# Recognizing the strands of a Sphingomonas DUF3617 protein

A phenylalanine projects from a strand of the target, a DUF3617 family protein from Sphingomonas. It shares this surface with a tyrosine, a lysine and several amide side chains, and an 85-residue helical minibinder lies across them. All structures and binding effects described here come from computation, not measurement.

Target sequence: MGTGNRYIAAALAVGLTAGVAAAAGPFGALAGLDRGRWQFGMIGGGMGRVACVPDPLRLIQFNHPGPPCAHFTIQDAPDHVTVQYNCGPRGYGKTTITVQDPGQIRLDTQGISPEGRPFDASYDGRFAGPCAPPPPPPR

Starting binder: MKLTEERKEQLDKIEDKYGFLKVYKKFPNLTEILMKNPDKEVSKDEDGNYVDENGDLYDDEDIEMIEKIEKAFEEFLDFYEKELQ

Folding the sequences together gives this model.
């Protein structure tokens, strides 16, 4: 799953250092994406989504929010990634993210949702600013 | 074990042609085996032995699993190769 090699998260946590060495780690196409709130419009019409994306790797499991599931990478190119993942009884998916610039992506995803429903949708994603601040910690 | 670029391309093409959900349901064992070992680096040394990312030899249990993955993939390709004729 993500523990052994989420490809980008730990090695590229320093941000743009991986960007200057675009071949330095997995999912280099995602490393330069703006972090924060994104708006996703469904291509072909339908309901869009707004999501807080503090880590672009979360986009891979677009319809399976929560901990990283088992995955394997089909394509890891400079401008796109294709990853297949399996969340066991919570379903599975295949996601392609194509990066047009740091604030604009195309996201194509297919699979079975945690509720057991098939999904097959494409989105135009656009960066929309920071996420809401976290709530204050309890005392 | 990571798939070679050729095997990844073959998987992707077959999934595009027949539909990801249909392919996944037909060969769930292949996908499950790959998912259990997604981040394991597999390569061979000069003598043809399977080695990890550090160049250390795998033990017999790991080699058996790697060979199961290769066998499952070949069965998958053999099935779809006939369907592509």
């Amino acid at each position: 799953m993500g523990t052994g090699n989420r490809y980008i998260a730990a090695a590229l946590a320093v941000g743009l250092t991986a960007g200057v060495a675009a071949a330095a780690g997995p999912f280099g196409a995602l490393a330069g994406l703006d972090r924060g709130r994104w708006q996703f419009g469904m291509i072909g019409g339908g309901m869009g989504r707004v999501a807080c994306v503090p880590d672009p790797l979360r986009l891979i499991q677009f319809n399976h929010p929560g901990p990283p599931c088992a995955h394997f990478t089909i394509q890891d190119a400079p401008d796109h990634v294709t990853v297949q993942y399996n969340c066991g009884p919570r379903g599975y998916g295949k996601t392609t993210i194509t990066v047009q610039d740091p604030g604009q992506i195309r996201l194509d995803t297919q699979g079975i949702s945690p509720e057991g429903r098939p999904f097959d949708a494409s989105y135009d994603g656009r960066f929309a600013g920071p996420c809401a601040p976290p709530p204050p910690p309890p005392r | 074990m990571k798939l070679t670029e050729e095997r990844k391309e073959q998987l992707d093409k077959i999934e595009d042609k027949y539909g990801f959900l249909k392919v996944y349901k037909k060969f769930p064992n292949l996908t499950e085996i790959l998912m259990k070992n997604p981040d394991k680096e597999v390569s061979k040394d000069e003598d043809g032995n399977y080695v990890d990312e550090n160049g250390d030899l795998y033990d017999d249990e790991d080699i058996e699993m790697i060979e199961k993955i290769e066998k499952a993939f070949e069965e998958f390709l053999d099935f779809y190769e006939k369907e592509l004729q």

At the start, the target's phenylalanine, F72, meets binder residues L3, L11, L34 and M35. The binder's first helix presents acidic side chains to target K94, while its second covers target Y92. Each step mutates the running best, initially this starting binder.

## Step 1: D to P at position 39

Binder D39 sits in a loop and has no lasting contact with the target. Assuming the binder acquires proline here, the complex is predicted to be less stable. The variant cannot be placed reliably, and no lost contact explains the result, though proline may constrain the loop unfavorably.

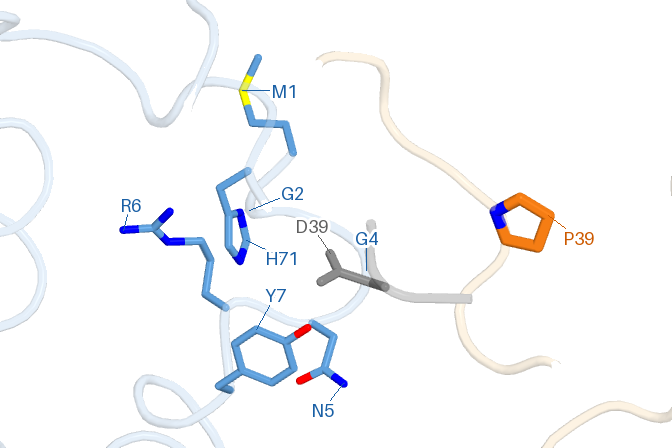
D to P at position 39, overlaid on the earlier pose, with the old side chain gray, the new one orange and target residues, including H71, blue. In every panel, a dashed line is a polar contact in that particular model; the text counts only contacts that most of the models share.

## Step 2: M to A at position 35

Binder M35, on the third helix, lies against target A70, H71, F72, Q84, Y85 and N86. What happens to predicted binding with alanine is that it stays about level. A35 reaches only target A70, so methionine's broad contact seems to contribute little net stability. M35 is retained.

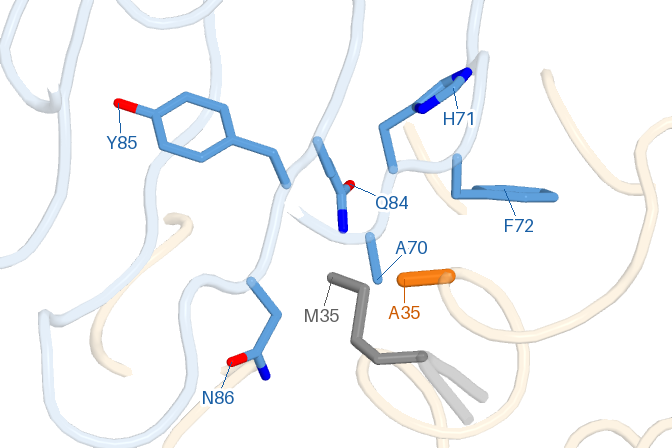
M to A at position 35, beside target A70, H71, F72 and Q84 to N86.

## Step 3: Y to R at position 24

Binder Y24, on the second helix, hydrogen-bonds to target N86 and rests on Y92. As modelled, arginine here is a gain for binding. R24 still touches target Y92 but bonds to Q84, suggesting that its long, flexible chain combines packing with a better-placed hydrogen bond. This variant becomes the running best.

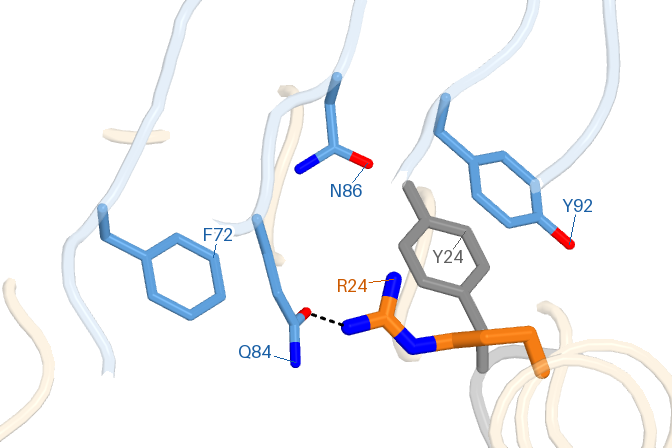
Y to R at position 24, with target F72, Q84, N86 and Y92.

## Step 4: L to R at position 11, F to Y at position 20, R to A at position 24

Binder L11 grazes target F72 and Q84, binder F20 covers target Q84, Y92, G93, K94 and Q110, and binder R24 engages target Q84 and Y92. Against the running best, these mutations are predicted to leave a far poorer binder. No dependable arrangement emerges. Added polarity and the loss of arginine's reach at position 24 may both matter, but their effects cannot be separated.

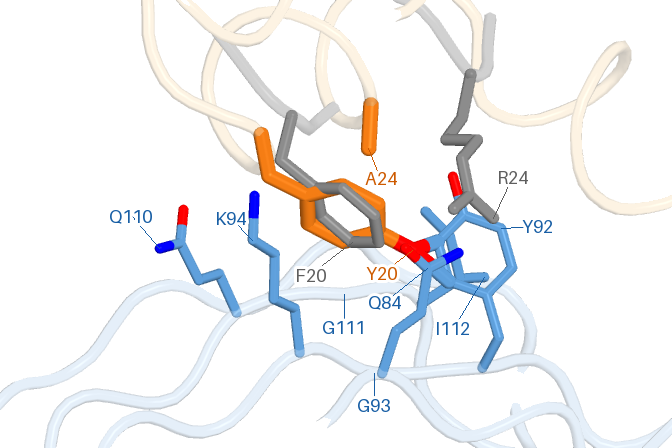
F to Y at position 20 and R to A at position 24, near target Q84, Y92 and K94.

## Step 5: L to E at position 34

Binder L34, on the third helix, leans on target F72. With glutamate in its place, the complex is expected to be much less stable. Its geometry is uncertain, but a carboxylate would probably give up water beside the aromatic ring and receive little in return.

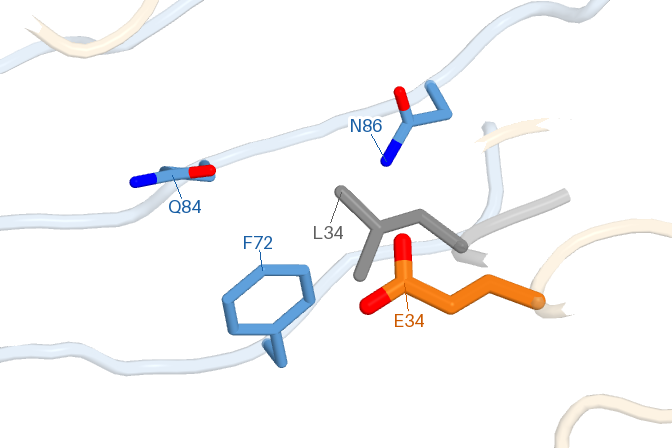
L to E at position 34, overlaid on the earlier pose near target F72, Q84 and N86.

## Step 6: R to L at position 24

Binder R24 hydrogen-bonds to target Q84 and lies along Y92. With leucine, predicted binding goes down. The new contacts are unresolved. Leucine lacks the reach and hydrogen bonding of both arginine and tyrosine, which may explain the loss.

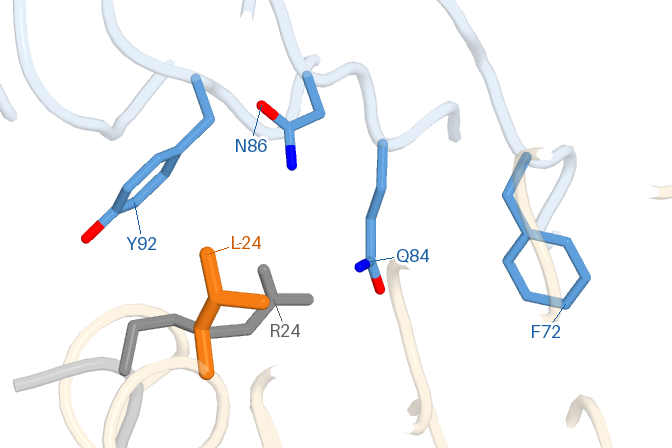
R to L at position 24, with target Q84, N86 and Y92.

## Step 7: L to T at position 34

Threonine replaces binder L34, a neighbor of target F72. By the calculation, this is a loss for binding, and no clear binding mode is found. Threonine is probably too short and polar to cover the ring well, although it costs less than charged glutamate.

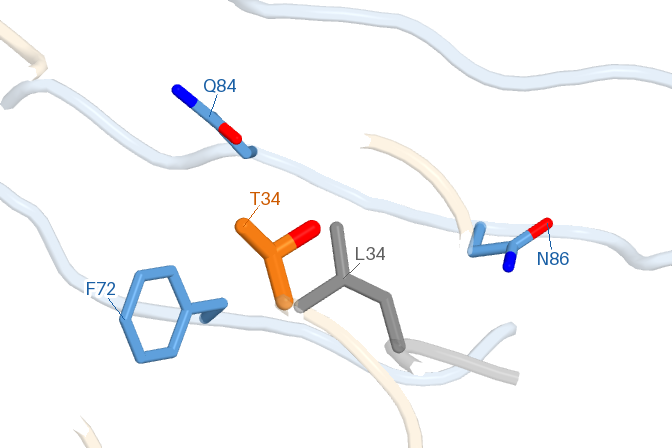
L to T at position 34, with target F72, Q84 and N86.

## Step 8: K to R at position 8

Binder K8, on the first helix, currently touches target F72. Against the running best, arginine is predicted to make a poorer binder. R8 meets target I74 instead, and the binder shifts. Since the charge is unchanged, the bulkier tip is a plausible cause.

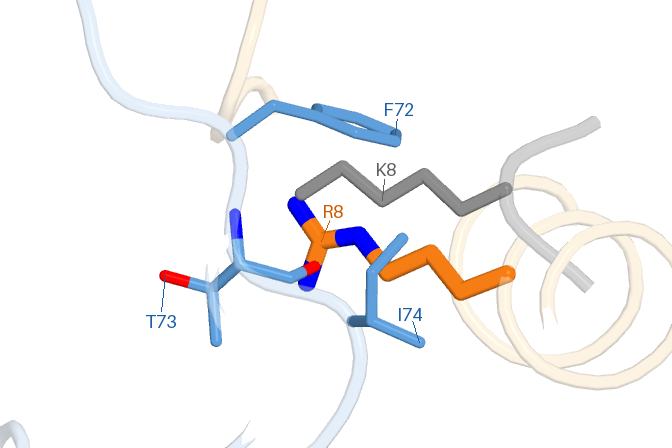
K to R at position 8, beside target F72, T73 and I74.

## Step 9: L to H at position 11, F to N at position 20, M to T at position 35

Binder L11 brushes target F72 and Q84, binder F20 occupies the patch around target G93, and binder M35 now contacts target N86. Assuming the binder acquires all three mutations, the modelled complex is far less stable. It has no trustworthy geometry. Because position 35 tolerates alanine, suspicion falls on the other two, especially the lost phenyl ring, but neither is tested alone.

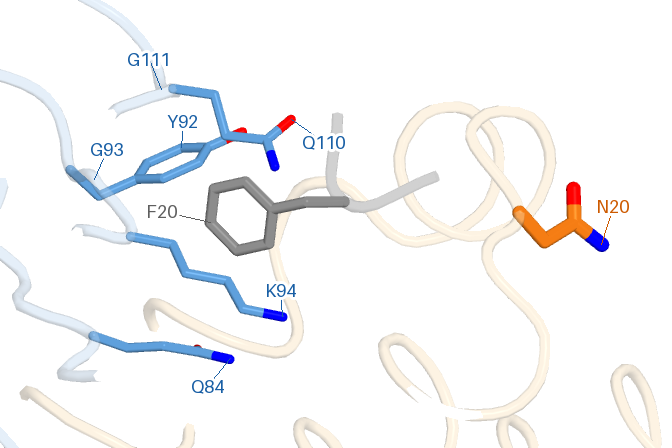
F to N at position 20, overlaid on the earlier pose near target Y92, G93, K94 and Q110.

## Step 10: D to W at position 12

Binder D12, on the first helix, touches target I74 and forms a salt bridge with K94. What happens to computed binding with tryptophan is that it falls sharply. The variant's placement is uncertain. The mutation removes a charge pair and adds a large ring where there may be little room.

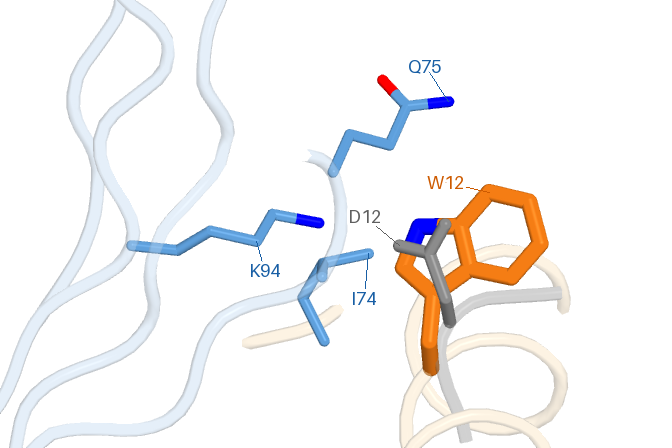
D to W at position 12, with target I74, Q75 and K94.

## Step 11: E to R at position 15

Binder E15, one helical turn along, hydrogen-bonds to target Q84 and also pairs with K94. As predicted here, arginine is a large loss for binding. No convincing docked structure results. Reversing the charge likely turns attraction to target K94 into repulsion.

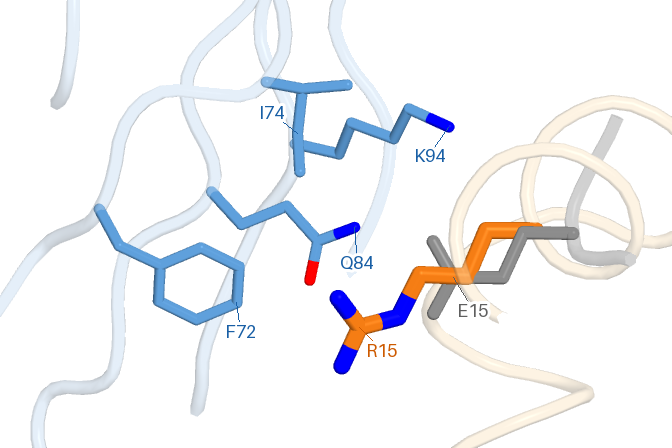
E to R at position 15, overlaid on the earlier pose near target Q84 and K94.

## Step 12: L to T at position 21

Binder L21, on the second helix, rests against target G111 and I112. Against the running best, threonine is predicted to leave binding essentially unchanged. T21 keeps both contacts, and binder F20 now also reaches target G111, perhaps compensating for the smaller side chain. L21 is retained.

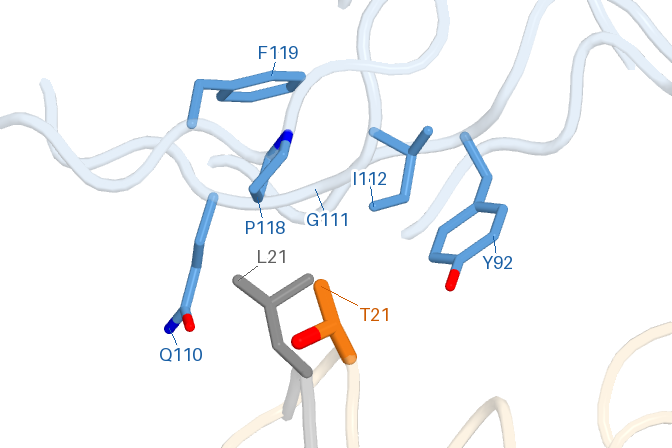
L to T at position 21, near target Y92, G111 and I112.

## Step 13: T to F at position 31

Binder T31, on the third helix, only skims target N86. Given phenylalanine here, the complex is expected to be more stable. F31 packs against target F72 and Q84, while binder K8 leaves F72. The larger ring probably fills underused space with aromatic packing. F31 joins R24 in the running best.

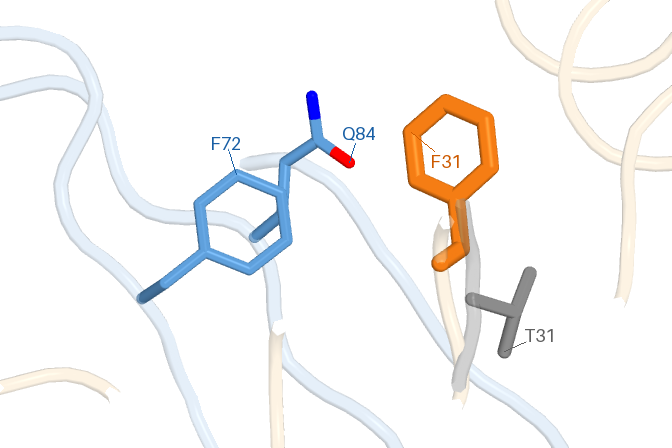
T to F at position 31, with the old binder overlaid on the new pose beside target F72 and Q84.

## Step 14: D to A at position 12, R to W at position 24, F to I at position 31

Binder D12 engages target I74, Q75 and K94, binder R24 now touches only target Y92, and binder F31 meets target F72 and Q84. With these mutations, predicted binding declines.

A12 loses the hydrogen bond and salt bridge and scarcely reaches target I74. W24 stays on target Y92, while I31 moves to that ring and forms a backbone hydrogen bond with target N86. Binder D16 picks up target K94, but binder K8, L11 and L21 each lose some packing. The new interactions apparently fail to repay the losses, though no single mutation can be blamed.

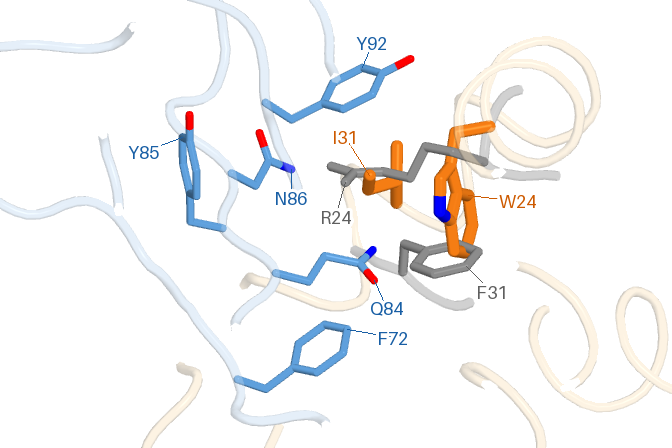
F to I at position 31 and R to W at position 24, near target F72, N86 and Y92.

## Step 15: M to F at position 35

Binder M35 again spans target A70 to F72 and Q84 to N86. In the model, phenylalanine is close to a non-event for binding. F35 touches the same residues, and together with the alanine result this suggests a position tolerant of size. The running best keeps M35.

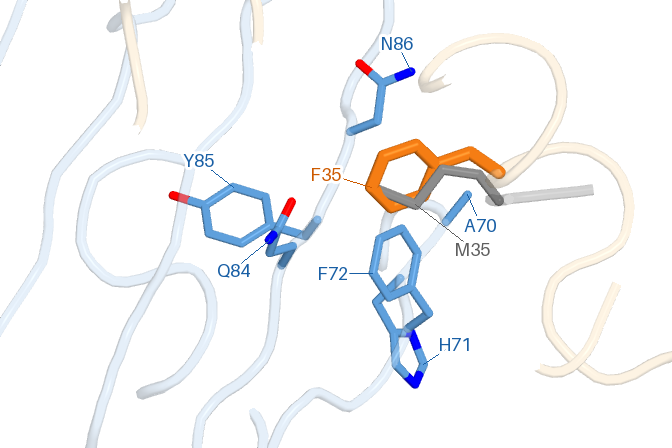
M to F at position 35, against target A70 to F72 and Q84 to N86.

## Step 16: L to R at position 34

Binder L34 shares target F72 with binder F31. Against the running best, arginine is predicted to give a much poorer binder. R34 still touches target F72 and adds a hydrogen bond to Q84, but the binder shifts, and its L11 and F31 lose the ring. Fresh contacts from binder K8, F20 and F31 appear not to make up for the disrupted nonpolar cluster.

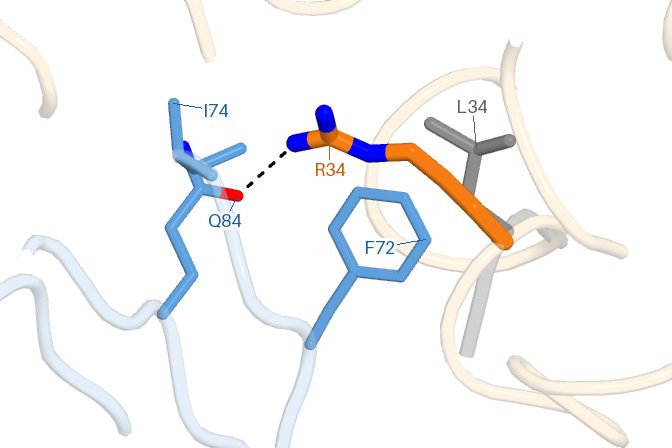
L to R at position 34, with the old binder overlaid on the new pose near target F72, I74 and Q84.

## Step 17: L to Y at position 11

Binder L11 now nestles against target F72 and I74. Assuming it becomes tyrosine, the complex is predicted to be less stable. Y11 keeps both partners, but the binder moves, and its F31 and P38 part from target F72. The larger ring may crowd out its neighbors.

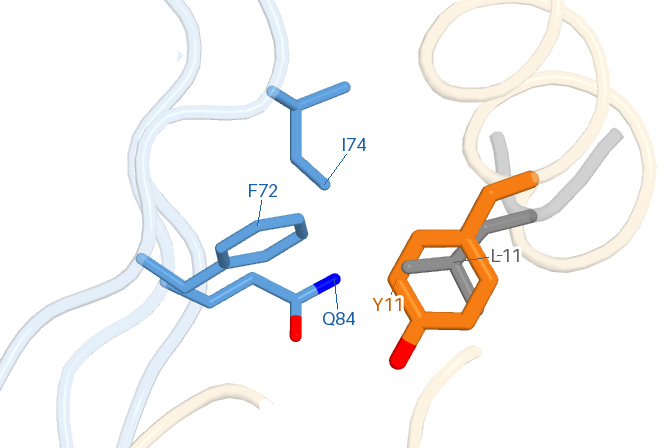
L to Y at position 11, with target F72, I74 and Q84.

## Step 18: I to L at position 33, M to F at position 35, F to L at position 76

Binder I33 and F76, on the third and fourth helices, make no persistent target contact, while binder M35 spans target A70 to F72 and Q84 to N86. What happens to predicted binding with this trio is that it rises greatly.

F35 keeps methionine's partners, and L33 and L76 still lack steady contacts. Elsewhere, binder K8 gains packing with target T73, binder R24 bonds to the backbone of target Y85, and binder D39 bonds to target H71. Binder L11 and P38 release target I74 and F72, respectively. Since F35 alone changes little, the gain seems to need one or both leucines, with or without F35, perhaps through repacking of the binder's helices. All three mutations are kept.

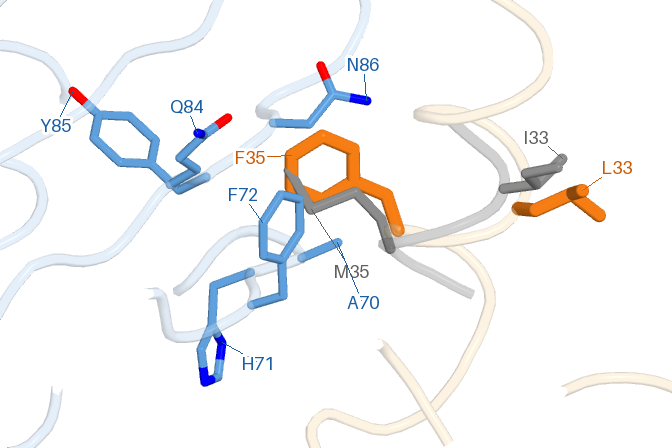
M to F at position 35 and I to L at position 33, with target A70 to F72 and Q84 to N86.

## What this target wants from a binder

The best design overall comes from step 18. It carries R24, F31, L33, F35 and L76, has a confidently modelled interface, and is predicted to bind far better than the start.

Final binder: MKLTEERKEQLDKIEDKYGFLKVRKKFPNLFELLFKNPDKEVSKDEDGNYVDENGDLYDDEDIEMIEKIEKAFEELLDFYEKELQ

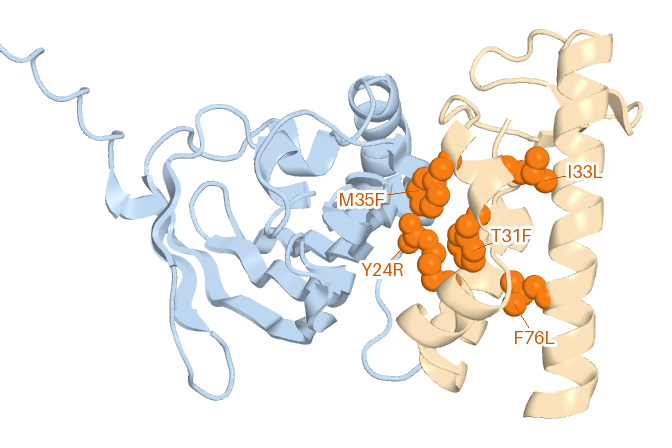
The final complex, with the target pale blue, the binder pale orange and side chains that differ from the start as orange spheres.

The predictions favor a nonpolar collar around target F72, built from binder L11, F31 and L34. They disfavor charged or small polar residues at position 34 and tyrosine at position 11. Opposite target K94, they favor acidic residues at binder positions 12 and 15, over a bulky ring at the former or a positive charge at the latter.

Near target Y92, binder position 24 does best with arginine, which can both pack and donate hydrogen bonds. Binder F20 looks worth keeping, although it is only mutated alongside other residues. Lysine is preferred to arginine at position 8, and aspartate to proline at position 39. Positions 21 and 35 allow more freedom despite touching the target, whereas positions 33 and 76 suggest that residues outside the interface can improve predicted binding.